Designing a minibinder against a HicB family protein

The target is a HicB family protein from Planctomycetota.

Target sequence: MSTRSKESSGRKAKASKLLDRPFDPALLKRARKIACGYRLVLEVDKEAGFIGSSVELPGVFADGPTPDSCVEATQQALAFAVATMIECGQNPPAPASTDKRDVQVNVRLTAHEKSLLQEAARRLGFKGISDFVRIAALERTSAA

Starting binder sequence: NELLDIVYRFFEFGGSGSFEESYEYALELFEDLASLIEEYEDSDDDDDDDEEYLDMAERLASFVKFYLDSYRSILRRRRRR

This is the structural model for those sequences.
């Protein structure tokens, strides 16, 4: 006796119920493994905090008020995107980096802002502007 | 057919545009998906292909909506005005 009279055809819930549709656990586990290898890009945004994306799936975005929460949200969104692609019969992109997950911060600056930050980074002994910006942003989230 | 094109456009497109363009594109995709789902739900057709197609469309719409809700949160914070 199979479950044919069950709710397989009765799952015609309204669109608002789509968020209650869990992925097959094995599929999601596989998707998380693939997405875990993707290269993350974090952007500092004065108004939104941090915006996360990836190199391999640039159309997927997430955000968070701290770098840690932004990374978690971005990785979750990527895993869901990969799981969705697999369910739809598409091949997710291969990770650009296979050894380690590199987190990149991209910031958009005026020419004046860039000059100020580059000079400060040099003066304070940072390897470059991105290292300085990363540390400064983290200090802001810690110090309040 | 149309659904697969929407999926392809969404996951491939975002890298060529700005954050705001990606959001506008996702809005279009969600509206297209929602219309498609409503069209199929109003049909009394029990075709197996239609049912699998609808199930896939609902999954895609759920993901796009989840993504849009995050995006709207970002836009609200940016626009504070």
């Amino acid at each position: 006796m199979s479950t044919r009279s069950k709710e397989s055809s009765g799952r015609k819930a309204k669109a608002s119920k789509l968020l209650d549709r869990p992925f097959d656990p094995a599929l999601l586990k596989r998707a998380r493994k693939i997405a875990c290898g993707y290269r993350l890009v974090l952007e500092v945004d004065k108004e939104a905090g941090f915006i996360g994306s990836s190199v391999e799936l640039p159309g997927v975005f997430a955000d968070g008020p701290t770098p840690d929460s932004c990374v978690e949200a971005t990785q979750q969104a990527l895993a869901f995107a990969v799981a969705t692609m697999i369910e739809c019969g598409q091949n997710p992109p291969a990770p650009a980096s296979t050894d380690k997950r590199d987190v990149q911060v991209n910031v958009r600056l005026t020419a004046h802002e860039k000059s100020l930050l580059q000079e400060a980074a040099r003066r304070l002994g940072f390897k470059g502007i991105s290292d300085f910006v990363r540390i400064a942003a983290l200090e802001r989230t810690s110090a309040a | 057919n149309e659904l697969l094109d929407i999926v392809y456009r969404f996951f491939e497109f975002g890298g060529s545009g700005s954050f705001e363009e990606s959001y506008e594109y996702a809005l279009e995709l969600f509206e297209d998906l929602a219309s498609l789902i409503e069209e199929y739900e109003d049909s009394d057709d029990d075709d197996d292909d239609d049912e699998e197609y609808l199930d896939m469309a609902e999954r895609l719409a759920s993901f796009v909506k989840f993504y849009l809700d995050s995006y709207r949160s970002i836009l609200r914070r940016r626009r504070r005005r």

All structures and binding effects described here come from computation rather than experiment.

1. True or false: the E58D mutant binds less tightly than the parent (the best design so far, here the starting binder)?

Prediction: False; binding is roughly equal. In binder helix 3, Glu58 only grazes target Leu18 and Arg21. The shorter Asp packs against Leu18, hydrogen-bonds to the target's Leu19 backbone and forms a salt bridge with Arg21. However, the pose shifts and binder Phe19 leaves target Ile51, perhaps offsetting these gains. The parent stays.

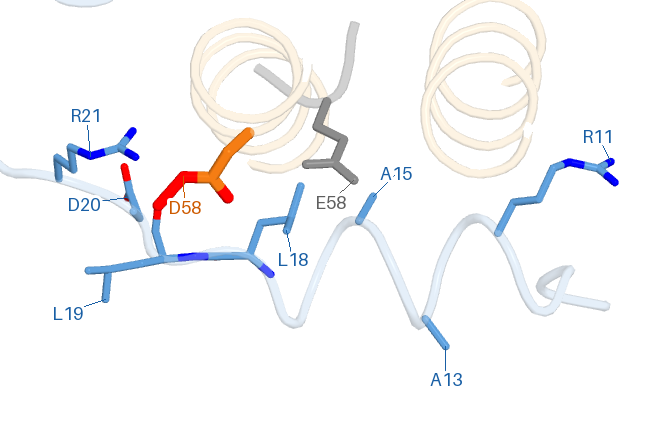
E58D near target Leu18, Leu19 and Arg21, with the old side chain gray, the new one orange and target residues blue. The close-ups each come from a single predicted structure, whose polar contacts are dashed; only those that persist from model to model count as bonds in the text.

2. Does the F19R mutant bind the target better or worse than the parent does?

Prediction: Neither; binding looks about equal. Phe19, in binder helix 2, rests against target Ile51 and Phe61. Arg keeps that packing, plausibly through its long aliphatic stem, and adds a salt bridge to target Glu43 without a net benefit. Phe19 is retained.

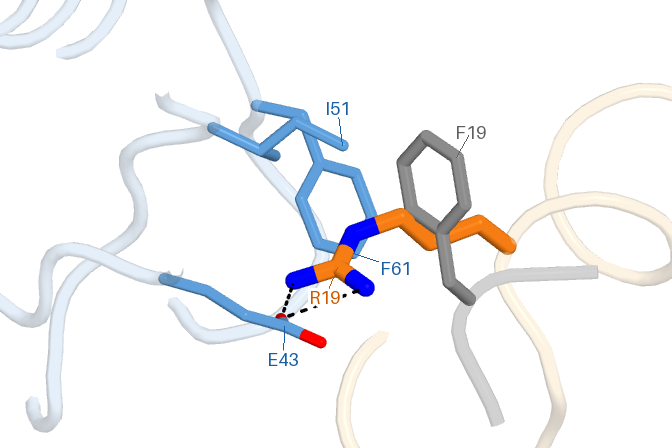
F19R with target Glu43, Ile51 and Phe61.

3. Should F63M be prioritized when choosing binders to make?

Prediction: No particular reason; binding is about unchanged. Phe63, in binder helix 3, lies against target Phe80 and Ala81, whereas the flexible Met meets Thr84. As the pose shifts, binder Tyr67 and Tyr71 find new hydrogen bonds to the target backbone, which may compensate for the missing ring. The parent stands.

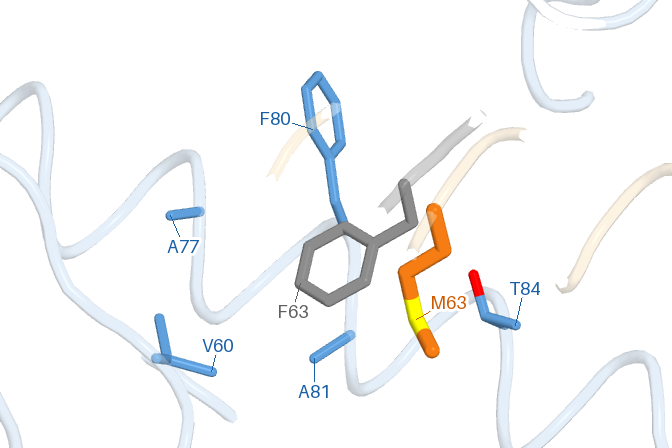
F63M with target Phe80, Ala81 and Thr84.

4. What binding outcome is expected for Y67Q?

Prediction: Likely improved on the parent. Tyr67, in binder helix 3, packs against target Val60 and Phe61 and hydrogen-bonds to the Gly59 backbone. Gln still touches Val60 but bonds to the Phe61 backbone instead. A slim amide probably suits the backbone of this target loop better than a bulky phenol. The pose adjusts, bringing binder Leu4 onto target Gln90 and binder Phe11 onto target Val60. This mutant becomes the parent.

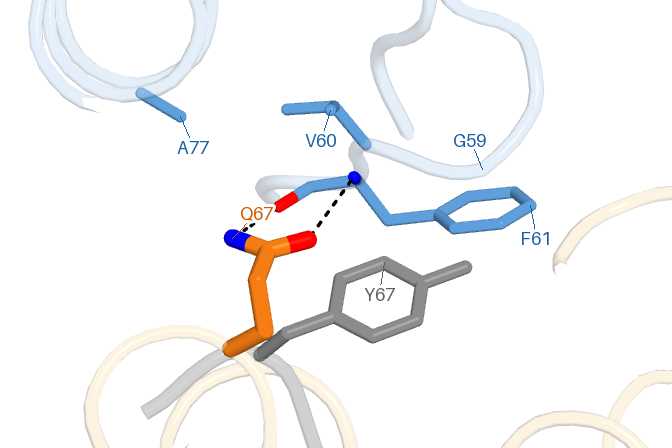
Y67Q with target Gly59, Val60 and Phe61.

5. True or false: E38D/D42T weakens binding relative to the parent?

Prediction: False; the two bind about equally. Both positions are in binder helix 2. Glu38 just brushes target Lys14, while Asp38 has no stable target contact, and neither does Asp or Thr at 42. There seems little here to gain or lose, and neither mutation is kept.

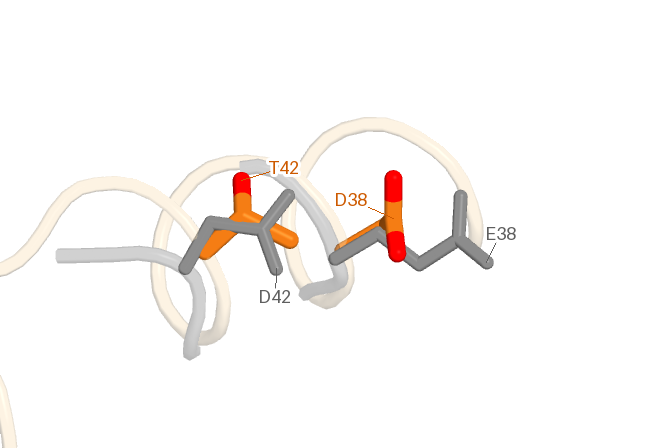
E38D/D42T, with the old binder overlaid on the new pose and no target residue near enough to draw.

6. Is binding better or worse with E38V?

Prediction: Neither; it is much the same. Val gives up the negative charge and the faint contact with target Lys14, and finds no hydrophobic partner on the target. That contact evidently matters little. The parent is unchanged.

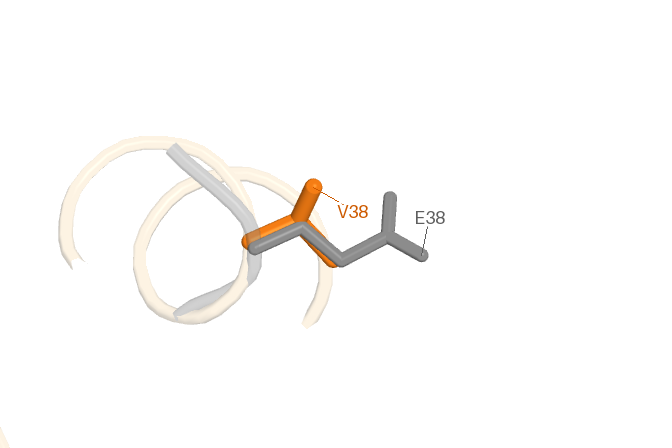
E38V, with the old binder superimposed on the new pose and no target residue within drawing range.

7. Does L60R/F63W deserve priority?

Prediction: No; binding falls. In the parent's helix 3, Leu60 packs against target Thr84, and Phe63 against Val60, Phe80, Ala81 and Thr84. The mutant has no reliable modelled pose, so its contacts cannot be read. A charge and a larger ring may fit this mostly nonpolar surface poorly, but their effects cannot be separated. Both are dropped.

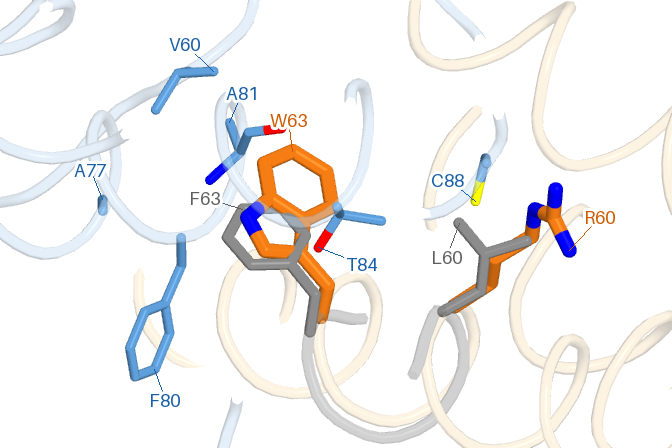
L60R/F63W with target Val60, Phe80, Ala81 and Thr84.

8. How is F63S expected to compare with the parent?

Prediction: Likely comparable. Ser surrenders the ring's packing against target Val60, Phe80 and Ala81, but still touches Thr84 and hydrogen-bonds to it. Together with F63M, this suggests that binder position 63 does not need an aromatic residue, however well packed Phe looks. Phe63 remains in the parent.

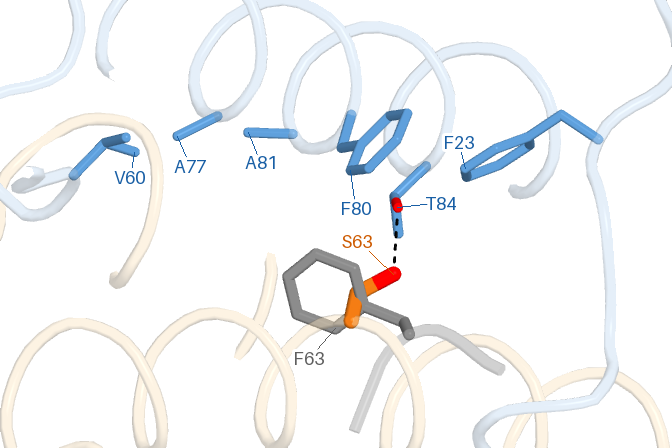
F63S with target Val60, Phe80, Ala81 and Thr84.

9. True or false: the E38K/S70F mutant binds less tightly than the parent?

Prediction: False; it binds more tightly. Ser70, in binder helix 3, scarcely reaches target Phe61, Ala62 and Asp63. Phe packs against all of them and Ile51, apparently filling underused space, and binder Phe19 regains target Ile51. Lys38 has no lasting target contact and earlier mutations there were neutral, so Phe70 is the likelier cause, though it is not tested alone. Both mutations pass into the new parent.

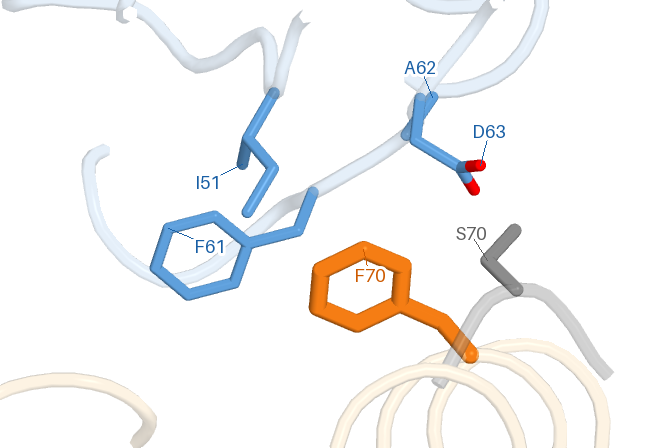
S70F with target Ile51, Phe61, Ala62 and Asp63.

10. With F11M/F19K, does the binder hold the target more or less tightly than the parent does?

Prediction: Much less tightly. Phe11, in binder helix 1, covers target Val60, Ala81 and Met85. Of these, Met keeps only Met85, while its backbone hydrogen-bonds to that of target Gly59. Binder Lys19 pairs with target Glu43 and retains Ile51 but loses Phe61. The pose shifts, and binder Asp55 loses its salt bridge to target Arg21. Reduced hydrophobic packing is a plausible cause, with the blame unresolved between the mutations. The parent stays.

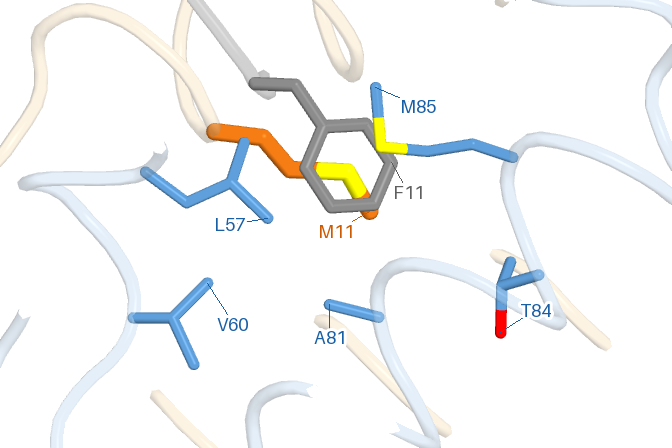
F11M with target Val60, Ala81 and Met85.

11. Should Q67F be prioritized?

Prediction: No; binding falls sharply. Like Gln, Phe at binder position 67 packs against target Val60, but it cannot hydrogen-bond to the Phe61 backbone. Binder Met56 also loses target Glu87 and Cys88. Since Tyr and Gln both bond to the backbone of the Gly59–Phe61 loop, this spot appears to need a polar partner. Gln67 is retained.

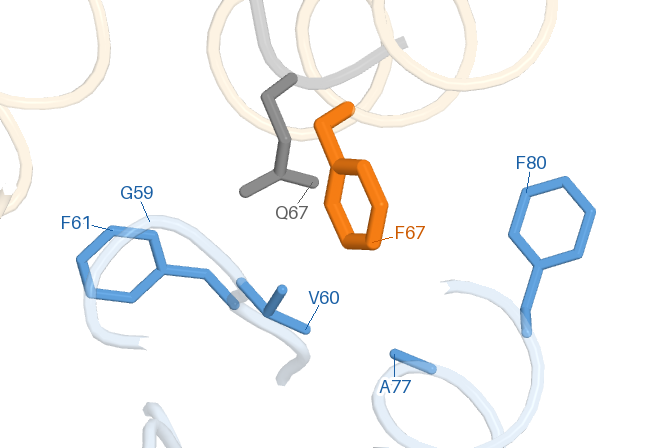
Q67F with target Gly59, Val60 and Phe61.

12. What outcome is expected for G15Y/F70Y?

Prediction: Likely impaired relative to the parent. Gly15, in a binder loop, skims target Gly59 and Phe61, and Tyr15 only skims Pro58. Binder Tyr70 keeps target Ala62 but loses the packing that Phe makes with Ile51, Phe61 and Asp63. The added hydroxyl may fit badly, or replacing a flexible Gly may strain the loop. Neither mutation is adopted.

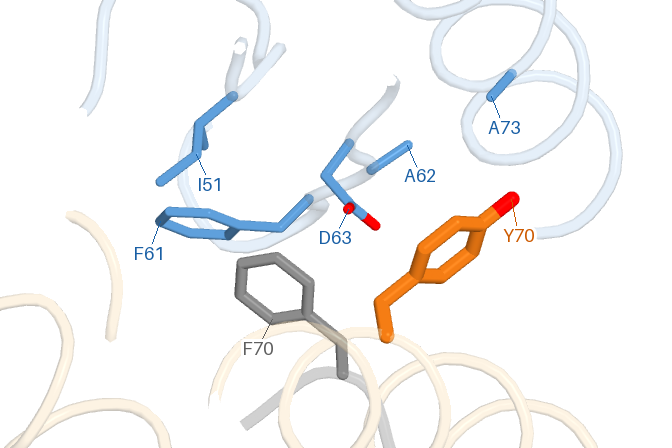
F70Y with target Ile51, Phe61, Ala62 and Asp63.

13. True or false: M56Q weakens binding relative to the parent?

Prediction: False; it strengthens binding. Met56, in binder helix 3, packs against target Glu87 and Cys88. Gln stays against Glu87 and hydrogen-bonds to its backbone, probably offering a donor to a carbonyl near the end of the target helix. Binder helix 1 also gains packing, as Leu3, Leu4 and Val7 meet target Cys88, Gly89 and Met85, respectively. This mutant is the new parent.

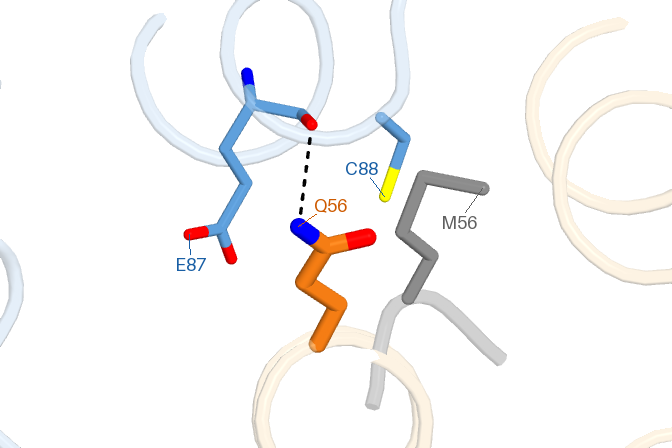
M56Q with target Glu87 and Cys88.

14. Does the Y71I/R78N mutant bind better or worse than the parent?

Prediction: Far worse. Both positions lie late in binder helix 3. Ile71 touches target Phe61 as Tyr does, but neutral Asn78 cannot replace the salt bridge from Arg78 to target Asp45. The pose shifts, and binder helix 1 loses contacts with target Cys88 and Gln90. The missing charge pair may contribute, as may the altered shape at 71. The parent is kept.

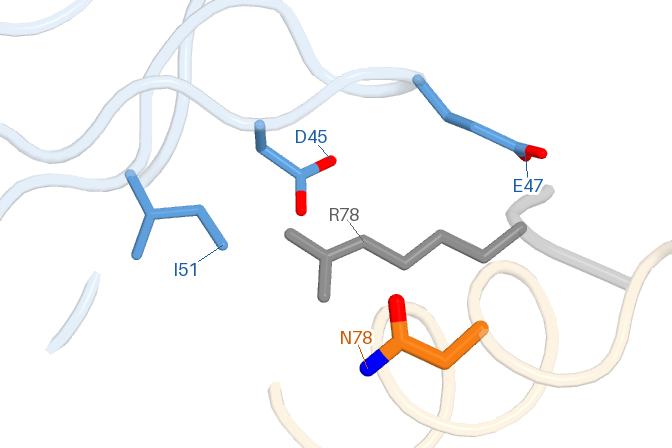
R78N with target Asp45, Glu47 and Ile51.

15. Is E39D worth prioritizing?

Prediction: Not particularly; binding is essentially unchanged. Neither Glu nor Asp at this position in binder helix 2 makes steady contact with the target, and the charge is conserved. A salt bridge appears between binder Glu58 and target Lys17 without evident benefit. The mutation is not carried forward.

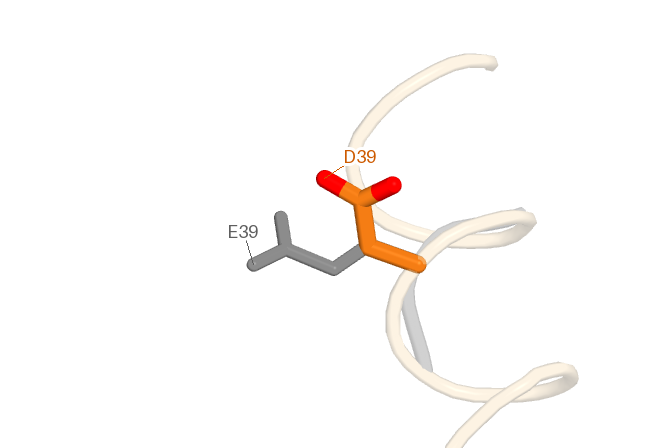
E39D, with no target residue close enough to show.

16. How is Q56F/R59N expected to compare with the parent?

Prediction: Likely severely impaired. Binder Phe56 touches target Glu87 but cannot make Gln's hydrogen bond to its backbone. Arg59, a turn along binder helix 3, packs against target Arg21 and Phe23, bonds to the Arg21 backbone and forms a salt bridge with Glu87. The shorter, uncharged Asn hydrogen-bonds to Arg21 and Glu87 but loses Phe23 and the salt bridge. The pose shifts and binder helix 1 sheds contacts. Either mutation could be responsible, and both are discarded.

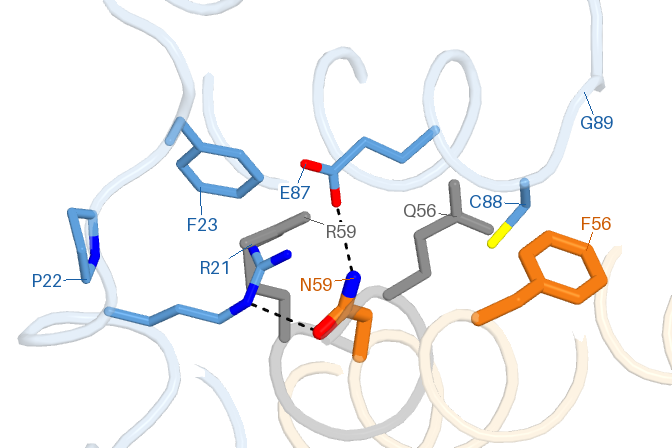
Q56F/R59N with target Arg21, Phe23, Glu87 and Cys88.

17. True or false: the R59P mutant binds less tightly than the parent?

Prediction: True, and by a large margin. Binder Pro59 touches target Arg21 and Glu87, but the backbone hydrogen bond, the salt bridge and the Phe23 packing all disappear, and the pose shifts. Pro also tends to disrupt helices, so the loss may reflect a distorted helix 3 as well as the missing Arg. The parent keeps Arg59.

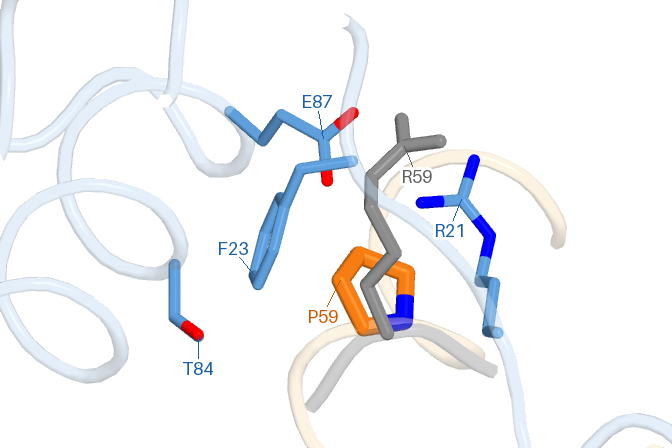
R59P near target Arg21, Phe23 and Glu87, with the old binder overlaid on the new pose.

18. Is binding better or worse with L4T/R78V?

Prediction: Worse. Leu4, in binder helix 1, packs against target Gly89 and Gln90, whereas the smaller Thr makes only a backbone hydrogen bond with Gln90. Binder Val78 has no stable target contact, so the salt bridge to target Asp45 is lost again. In the shifted pose, binder Tyr8 and Gln56 also lose hydrogen bonds. This fits a role for Arg78 without isolating it from Leu4. The parent stands.

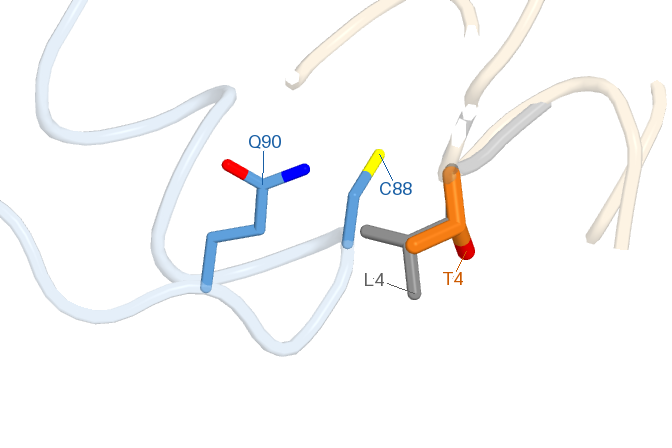
L4T near target Cys88 and Gln90, with the old binder superimposed on the new pose.

The best design overall is the mutant from paragraph 13, which carries E38K/M56Q/Y67Q/S70F. It is predicted to bind far better than the starting binder, with a confidently modelled interface.

Final binder sequence: NELLDIVYRFFEFGGSGSFEESYEYALELFEDLASLIKEYEDSDDDDDDDEEYLDQAERLASFVKFQLDFYRSILRRRRRR

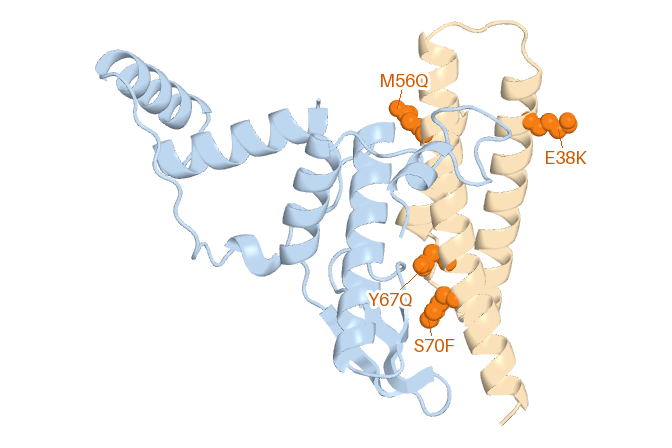
The final complex, with the target pale blue, the binder pale orange and side chains that differ from the start as orange spheres.

For this target, the predictions favor hydrophobic packing combined with polar groups that reach its backbone. Binder helix 3 carries much of the interface. The clearest preferences are for Gln at 67 and 56, hydrogen-bonding to the backbones of target Phe61 and Glu87, respectively. Arg59 is favored between target Arg21, Phe23 and Glu87.

Mutations made in pairs give less certain support to Phe70 against target Ile51 and Phe61, Phe11 over target Val60, Ala81 and Met85, Leu4 beside target Gly89 and Gln90, and Arg78 opposite target Asp45. There is more latitude at binder position 63, which tolerates Met or Ser, and at 19, which tolerates Arg. The mutations tried at 38, 39, 42 and 58 show no clear benefit of their own.

The predictions argue against Phe at 67, Pro at 59 and the L60R/F63W combination. They also discourage stripping away the binder's hydrophobic packing or its Arg salt bridges, and they give little reason to add a charge pair for its own sake.